# Substitutions in a minibinder against a bacterial GAF domain-containing protein

Target, a bacterial GAF domain-containing protein: MNYQQRLDYLVNAIQKLSMVRDFETLAALVRHAARELTGADGATFVLRDGDQCHYRDEDAIGPLWKGQRFPMSACISGWVMLHREPVAIEDIYADARIPQDAYRSTFVRSLVMVPIRTLDPIGAIGNYWAGRHRSSPEEIYLLRALADSTSVAIENVRMFEDLEPRVLGDGTRVA

Starting binder, 78 residues: MRREFSPEFLRALEDFAREHGIDPDALRAQAERLARENPNFENFSSDPEVNVFIVAAFSGLLSSAELRAALEELRRSR

This is the structural model for those sequences.
Amino acid sequence: MNYQQRLDYLVNAIQKLSMVRDFETLAALVRHAARELTGADGATFVLRDGDQCHYRDEDAIGPLWKGQRFPMSACISGWVMLHREPVAIEDIYADARIPQDAYRSTFVRSLVMVPIRTLDPIGAIGNYWAGRHRSSPEEIYLLRALADSTSVAIENVRMFEDLEPRVLGDGTRVA
Amino acid sequence: MRREFSPEFLRALEDFAREHGIDPDALRAQAERLARENPNFENFSSDPEVNVFIVAAFSGLLSSAELRAALEELRRSR
């Protein structure tokens, strides 16, 4: 896609995010949009859980870390959230922030990671390539816009889940 | 408790509404709805113009083409 096509895609993705009511749909939208906007070989949707990064979901040409949790001090998504800024790495094996053992069994050679919600990050969106990839300012801009909109969608879904009646513990199957 | 918006956010909202031909009261009402749904609303970005763009994008008040134009304008101003 050229830049204008990517911008159109982003606007459409943001409008879809505005209507999302469940977390599974949200995560699928975000990881798919991240790959479409960047041409990445994989994308991860990472959520902060206390001092841990939860690699909640992924869409990639090969397995990454879906379902796994890492200390924020031990992963690049944690670095991005703690420093409140994106990371673009053309060669992960040349960057000291990367825990190389976690990447050695994967296709990943390069990545871009952006925080979800700049002032108080609640997650991150990871983008990964099998080859070296040099990010453009336009690509980073599109990813940051996606991430900012994703933060709103996360809060919307959390609120809808809190407002929707569900059978609770006073005679219910929910703990 | 109802959230008070910062003066910077309110100015950005009024400017956005004027620039894009949107009723500022309608856009303000959407910001208030979003803030009820998102207690950390103004933590999305340190830039109030980004936060107003997000309100507009989630509002249903703009078409896709209008949102694209607004997003490009936001990019150029940074």

The site is mostly helical. On one side, binder helix 5 runs along target Tyr3, Leu7, Asp8, Val11, Gln15 and Tyr141. In the middle, binder helix 4 meets target Leu17, Ser18, Asp148 and Val152. On the other side, binder helix 3 reaches the target loop from Arg117 to Leu119.

All structures and binding effects here are computed predictions rather than measurements. Each design adds substitutions to the parent, the best binder so far, and is compared with it.

## Design 1: Glu37Asp/Phe53Met/Leu62Met

With Glu37Asp/Phe53Met/Leu62Met, predicted binding moves downward, and the starting binder remains the parent. In the parent, loop residue Glu37 rests against target Met159, while Phe53 in helix 4 and loop residue Leu62 only graze target Ile14 and Gln15, respectively. The variant has no reliable pose. A shorter aspartate may fall short of target Met159, but such light contacts leave the decline largely unexplained.

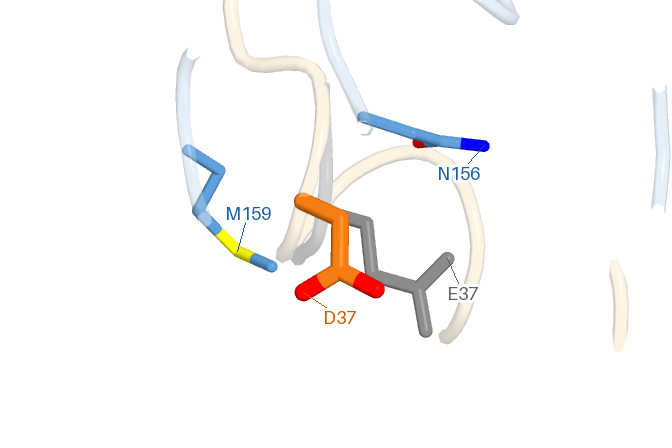
Glu37Asp near target Asn156 and Met159, with the old side chain gray, the new one orange and target residues blue. Each close-up shows one of several predicted models, with close polar atoms joined by dashes; only those that persist from model to model count as bonds in the text.

## Design 2: Phe44Glu/Ile54Glu/Ala57Phe

For Phe44Glu/Ile54Glu/Ala57Phe, modelled binding deteriorates sharply, so the parent stands. Phe44 in helix 3 lies against target Arg117, Ser151 and Val152. In helix 4, Ile54 covers target Asp148 and Val152, and Ala57 brushes target Ile14, Gln15 and Ser18. No dependable complex emerges. Two carboxylates replace nonpolar side chains, one beside target Asp148, and a ring replaces a methyl group. Burial of charge, repulsion or crowding could each contribute.

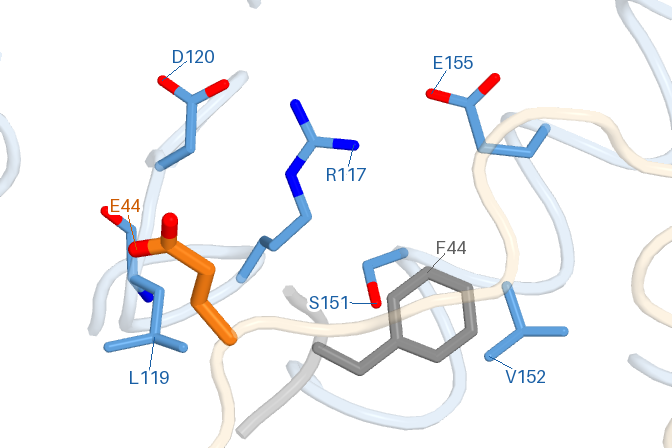
Phe44Glu, laid onto the parent's pose, with target Arg117, Leu119, Asp120, Ser151, Val152 and Glu155.

## Design 3: Phe44Tyr/Ser45Arg

Following Phe44Tyr/Ser45Arg, predicted binding is enhanced, and this design becomes the parent. Tyr44 keeps the ring's contacts with target Arg117 and Val152 and the backbone hydrogen bond to target Thr118, though it leaves target Ser151. Next door in helix 3, Ser45 only skims target Leu119, whereas the longer Arg45 forms a salt bridge with target Asp148. That pairing plausibly outweighs the nearby positive charge of target Arg144, although neither substitution is tested alone.

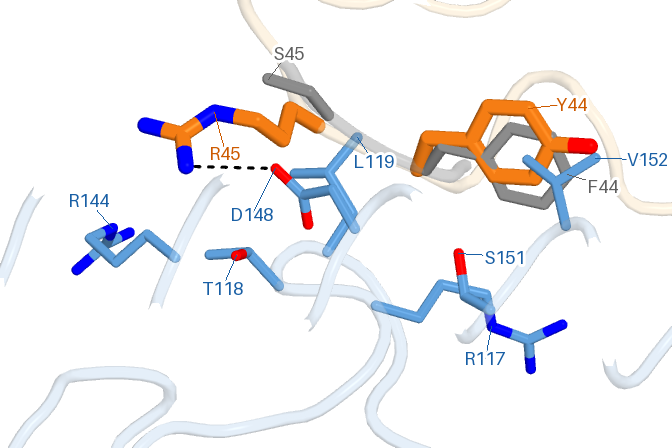
Phe44Tyr/Ser45Arg with target Arg117, Thr118, Leu119, Arg144, Asp148, Ser151 and Val152.

## Design 4: Asn38His/Ser46Trp/Leu67Tyr

Where Asn38His/Ser46Trp/Leu67Tyr is made, predicted affinity falls steeply, and design 3 remains the parent. In helix 3, Asn38 touches target Glu155 and hydrogen-bonds to target Asn156, while Ser46 grazes target Leu119. Leu67 in helix 5 sits against target Val11 and Gln15. All three become larger rings, and the binder cannot be placed with confidence. Crowding is a reasonable guess, but its source is unresolved.

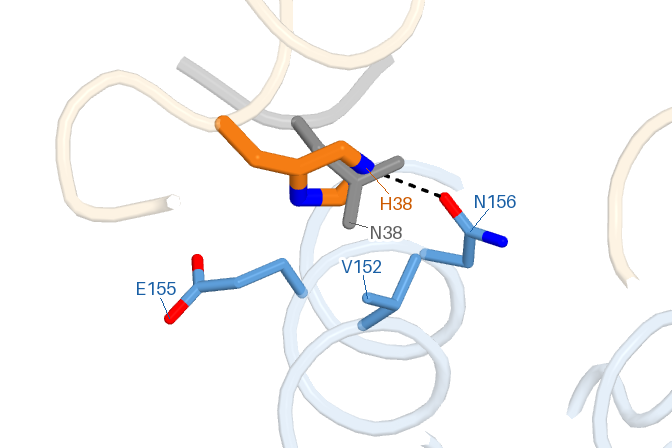
Asn38His beside target Val152, Glu155 and Asn156.

## Design 5: Arg75Ile

The model suggests that Arg75Ile enhances recognition of the target, and it is carried forward. Arg75, late in helix 5, contacts and hydrogen-bonds to target Tyr3 and Tyr141. Ile75 keeps only the packing against target Tyr141, and binder Leu71 loses its contact with that ring. Since contacts are lost, they do not readily explain the gain. A compact nonpolar side chain may suit this aromatic surface better than a flexible, charged one that is costly to desolvate.

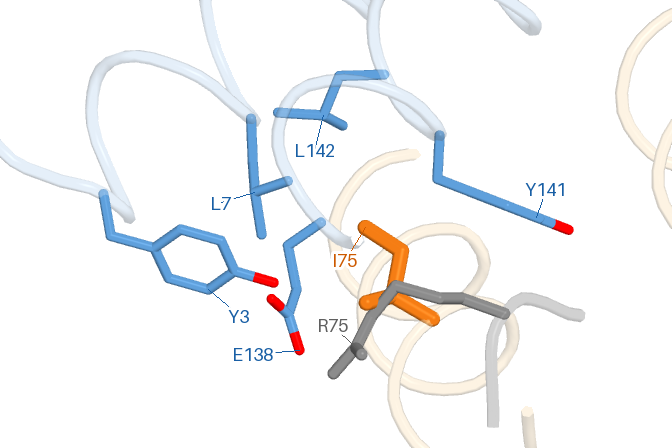
Arg75Ile among target Tyr3, Leu7, Glu138, Tyr141 and Leu142.

## Design 6: Glu37Asp/Leu71Phe

Evaluating Glu37Asp/Leu71Phe suggests much poorer binding, so design 5 stays the parent. Asp37 gives up target Met159 and only brushes target Glu155 and Asn156. In helix 5, Phe71 retains leucine's contacts with target Leu7 and Leu10 and adds target Tyr141, Leu142 and Ala145, while binder Arg68 comes away from target Leu7. Touching more residues need not mean a better fit: the ring may displace the helix. Glu37Asp also appears in design 1 and could share the blame.

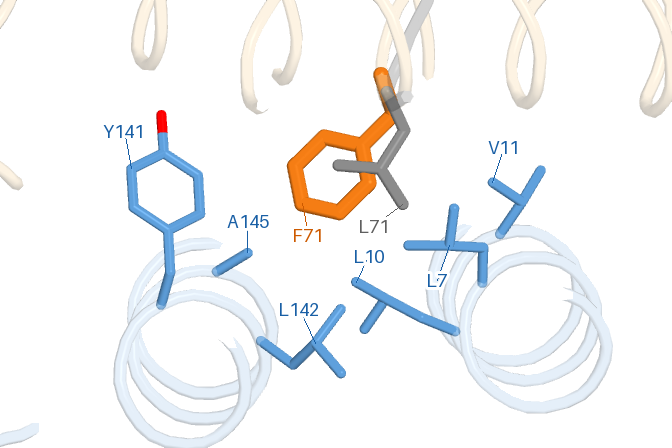
Leu71Phe among target Leu7, Leu10, Val11, Tyr141, Leu142 and Ala145.

## Design 7: Leu67Phe/Leu74Phe/Arg78His

With Leu67Phe/Leu74Phe/Arg78His, computed binding moves steeply downward, and the parent is retained. Leu67 lies on target Val11 and Gln15, while Leu74 in helix 5 and the terminal Arg78 both lean on target Tyr141. The variant yields no trustworthy pose. Three rigid rings may be hard to accommodate along this face, though this design alone cannot separate their effects.

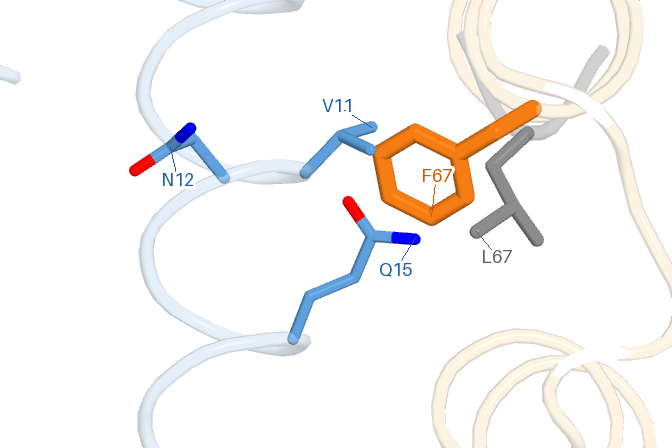
Leu67Phe, laid onto the parent's pose, with target Val11, Asn12 and Gln15.

## Design 8: Leu67Phe

For Leu67Phe alone, predicted binding deteriorates greatly, and the parent is unchanged. Replacing the leucine that meets target Val11 and Gln15 is enough to leave the complex without a reliable pose. Phenylalanine is also hydrophobic, so size or shape is the likely problem. Tyrosine at this position in design 4 fits the same reading. Leu67Phe could account for design 7, leaving its other two substitutions unjudged.

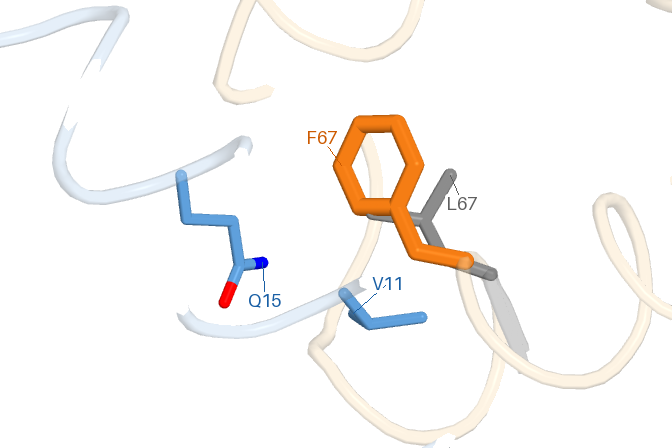
Leu67Phe beside target Val11 and Gln15.

## Design 9: Ile54Lys/Phe58Tyr/Arg68Asn

Following Ile54Lys/Phe58Tyr/Arg68Asn, modelled binding is greatly reduced, and design 5 continues as parent. Ile54 rests on target Asp148, and Phe58 in helix 4 nestles among target Ile14, Leu17, Ser18 and Val152. Arg68 in helix 5 lies along target Leu7, hydrogen-bonds to target Gln4 and forms a salt bridge with target Asp8.

The variant's placement is uncertain. Lys54 could in principle pair with target Asp148, yet designs with either charge at position 54 fare badly. Tyr58 adds a hydroxyl to largely nonpolar surroundings, and the short, neutral Asn68 cannot form a salt bridge. Any of these may matter.

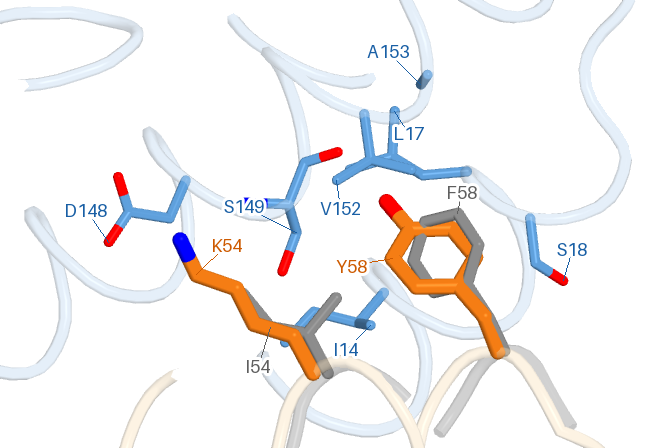
Phe58Tyr and Ile54Lys, laid onto the parent's pose, with target Ile14, Leu17, Ser18, Asp148, Ser149, Val152 and Ala153.

## Design 10: Leu62Phe/Glu72Tyr

Where Leu62Phe/Glu72Tyr is made, predicted affinity drops a long way, and neither substitution is kept. Phe62, like the leucine, only grazes target Gln15. In helix 5, Tyr72 still meets target Leu7 but lacks glutamate's hydrogen bond to target Gln4, and binder Arg68 loses its hold on target Leu7. A disturbed polar edge may contribute, though these small changes hardly explain so large a drop.

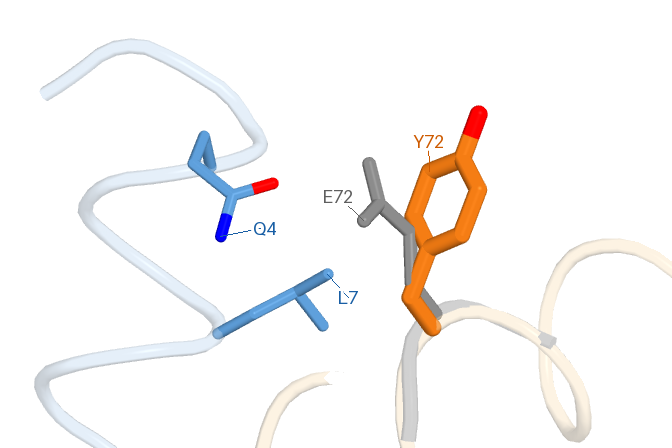
Glu72Tyr beside target Gln4 and Leu7.

## Design 11: Leu34Met/Asn38Gln/Glu72Ser

The model suggests that Leu34Met/Asn38Gln/Glu72Ser hinders recognition, so the parent holds. Met34 in helix 2 meets target Val152 more fully than leucine does. Gln38 stays against target Val152 and Glu155 but trades the hydrogen bond with target Asn156 for one to the backbone of target Val152. Ser72 loses the bond to target Gln4 and scarcely reaches target Leu7. Both replacements of Glu72 forfeit that bond, which hints at its value without isolating it.

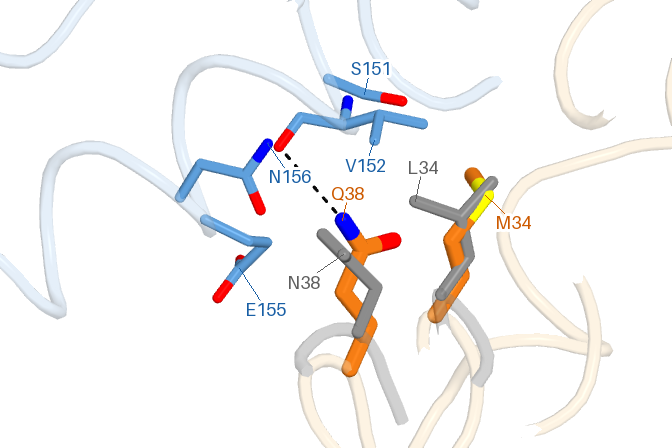
Asn38Gln and Leu34Met with target Ser151, Val152, Glu155 and Asn156.

## Design 12: Asp47Asn/Val50Thr/Ile54Val

Evaluating Asp47Asn/Val50Thr/Ile54Val suggests far poorer binding, and the parent is kept. Loop residue 47 shifts from grazing target Tyr141 to grazing target Thr118, Arg144 and Asp148. In helix 4, Thr50 replaces valine's packing on target Tyr141 with a hydrogen bond and touches target Asp148. Val54 keeps target Asp148 and adds target Ser149.

Elsewhere, binder Asn38 leaves target Val152, binder Tyr44 loses a backbone bond to target Leu119, and binder Arg45 no longer lies against target Asp148. A smaller, more polar surface on helix 4 may unsettle neighbouring helix 3.

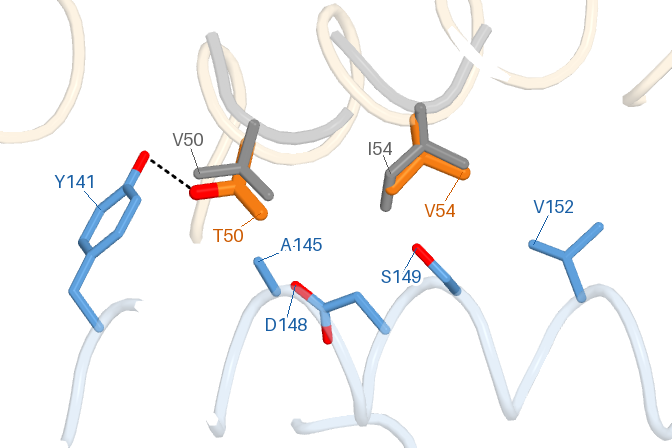
Ile54Val and Val50Thr with target Tyr141, Ala145, Asp148, Ser149 and Val152.

## Design 13: Phe58Gln/Arg78His

With Phe58Gln/Arg78His, predicted binding moves downward, leaving design 5 as parent. His78 contacts target Tyr141 just as arginine does. Gln58 keeps target Ser18 but loses target Ile14, Leu17 and Val152, so the missing nonpolar ring is the likelier cause.

The interface also rearranges. Binder Val50 gains target Ala145, and binder Phe53 and Ile54 gain target Ile14. Meanwhile, binder Glu37 leaves target Met159, and binder Tyr44 and Arg45 lose the same contacts as in design 12.

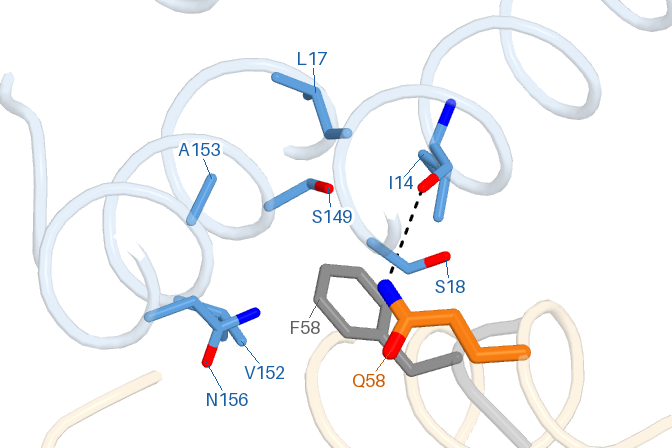
Phe58Gln among target Ile14, Leu17, Ser18, Ser149, Val152, Ala153 and Asn156.

## Design 14: Pro39Arg/Tyr44Phe/Val50Leu

For Pro39Arg/Tyr44Phe/Val50Leu, computed binding improves, making this the new parent. Pro39 in helix 3 has no lasting target contact, whereas Arg39 forms a salt bridge with target Asp120 and lies against target Arg117 despite their like charges. Leu50 extends valine's contact with target Tyr141 to target Ala145. The restored Phe44 only brushes target Val152, giving up target Arg117 and the backbone bonds to target Thr118 and Leu119.

Helix 3 appears to settle differently. Binder Asn40 gains target Val152 and a hydrogen bond to target Ser151, and binder Asn43 meets target Arg117. Binder Asn38 and Phe41 leave target Val152, and binder Arg45 no longer lies against target Asp148. The new charge pair and fuller nonpolar packing may both help, but neither is isolated.

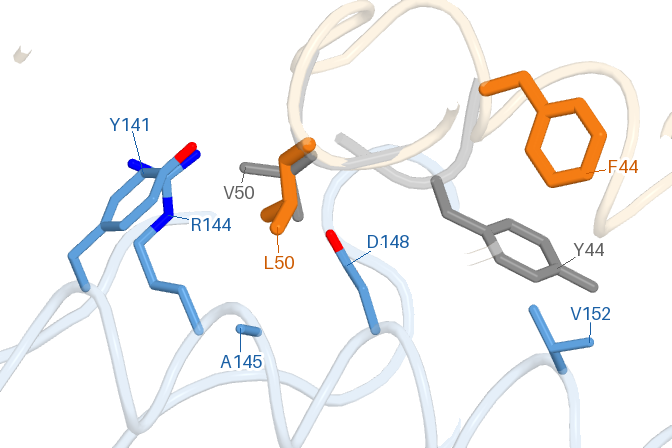
Tyr44Phe and Val50Leu, with the old binder laid onto the new pose, beside target Tyr141, Arg144, Ala145, Asp148 and Val152.

## Design 15: Leu34His/Ser46Leu/Arg68Ile

Following Leu34His/Ser46Leu/Arg68Ile, predicted binding is reduced, and design 14 remains the parent. His34 loosens the contact with target Val152, while Leu46 adds target Thr118 to serine's contact with target Leu119. Ile68 touches target Asp8 and Val11 but loses target Leu7, the hydrogen bond to target Gln4 and the salt bridge with target Asp8.

Binder Asn38 gains a backbone bond to target Arg117, but binder Asn40 leaves target Ser151 and Val152, and binder Asn43 loses its bond to target Asp148. The lost polar links probably outweigh the added packing.

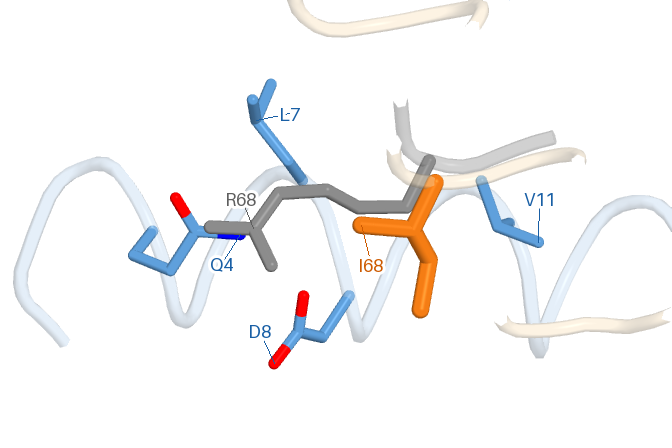
Arg68Ile with target Gln4, Leu7, Asp8 and Val11.

## The final binder

Design 14 is the best overall, with a confidently modelled interface and predicted binding far better than at the start. It carries Pro39Arg/Ser45Arg/Val50Leu/Arg75Ile, with position 44 back to phenylalanine.

Final sequence: MRREFSPEFLRALEDFAREHGIDPDALRAQAERLARENRNFENFRSDPELNVFIVAAFSGLLSSAELRAALEELIRSR

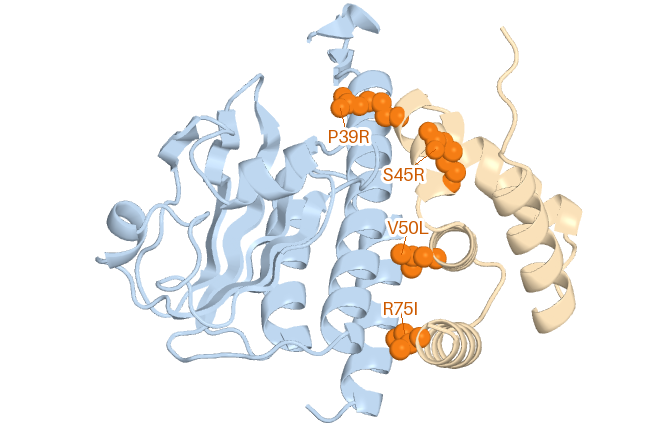
The whole final complex, with the target pale blue, the binder pale orange and side chains that differ from the start as orange spheres.

## What this target wants

The predictions favor a nonpolar centre on binder helices 4 and 5. Phe58 sits among target Ile14, Leu17, Val152 and Ala153, with Ile54 nearby on target Asp148 and Ser149. Leu67 and Leu71 cover the stretch from target Leu7 to Gln15, and Leu50, Leu74 and Ile75 gather around target Tyr141. The firmest lessons come from single substitutions: isoleucine over arginine at 75, and leucine over phenylalanine at 67.

Around that centre, the predictions favor side chains that can pair with the target's polar groups. Binder Arg68 pairs with target Asp8, Glu72 with target Gln4, Arg39 with target Asp120, and Asp47 with target Arg144. Binder Asn40 and Asn43 link helix 3 to target Ser151, Asp148 and the Arg117 loop. Binder Arg45 ends up against target Leu119, so its earlier salt bridge appears dispensable.

The models argue against an aromatic ring at binder position 67. More tentatively, since these changes come in groups, they disfavor a ring at 71, charge at 54, polar groups at 50 or 58, shortening Glu37, and replacing Arg68 or Glu72.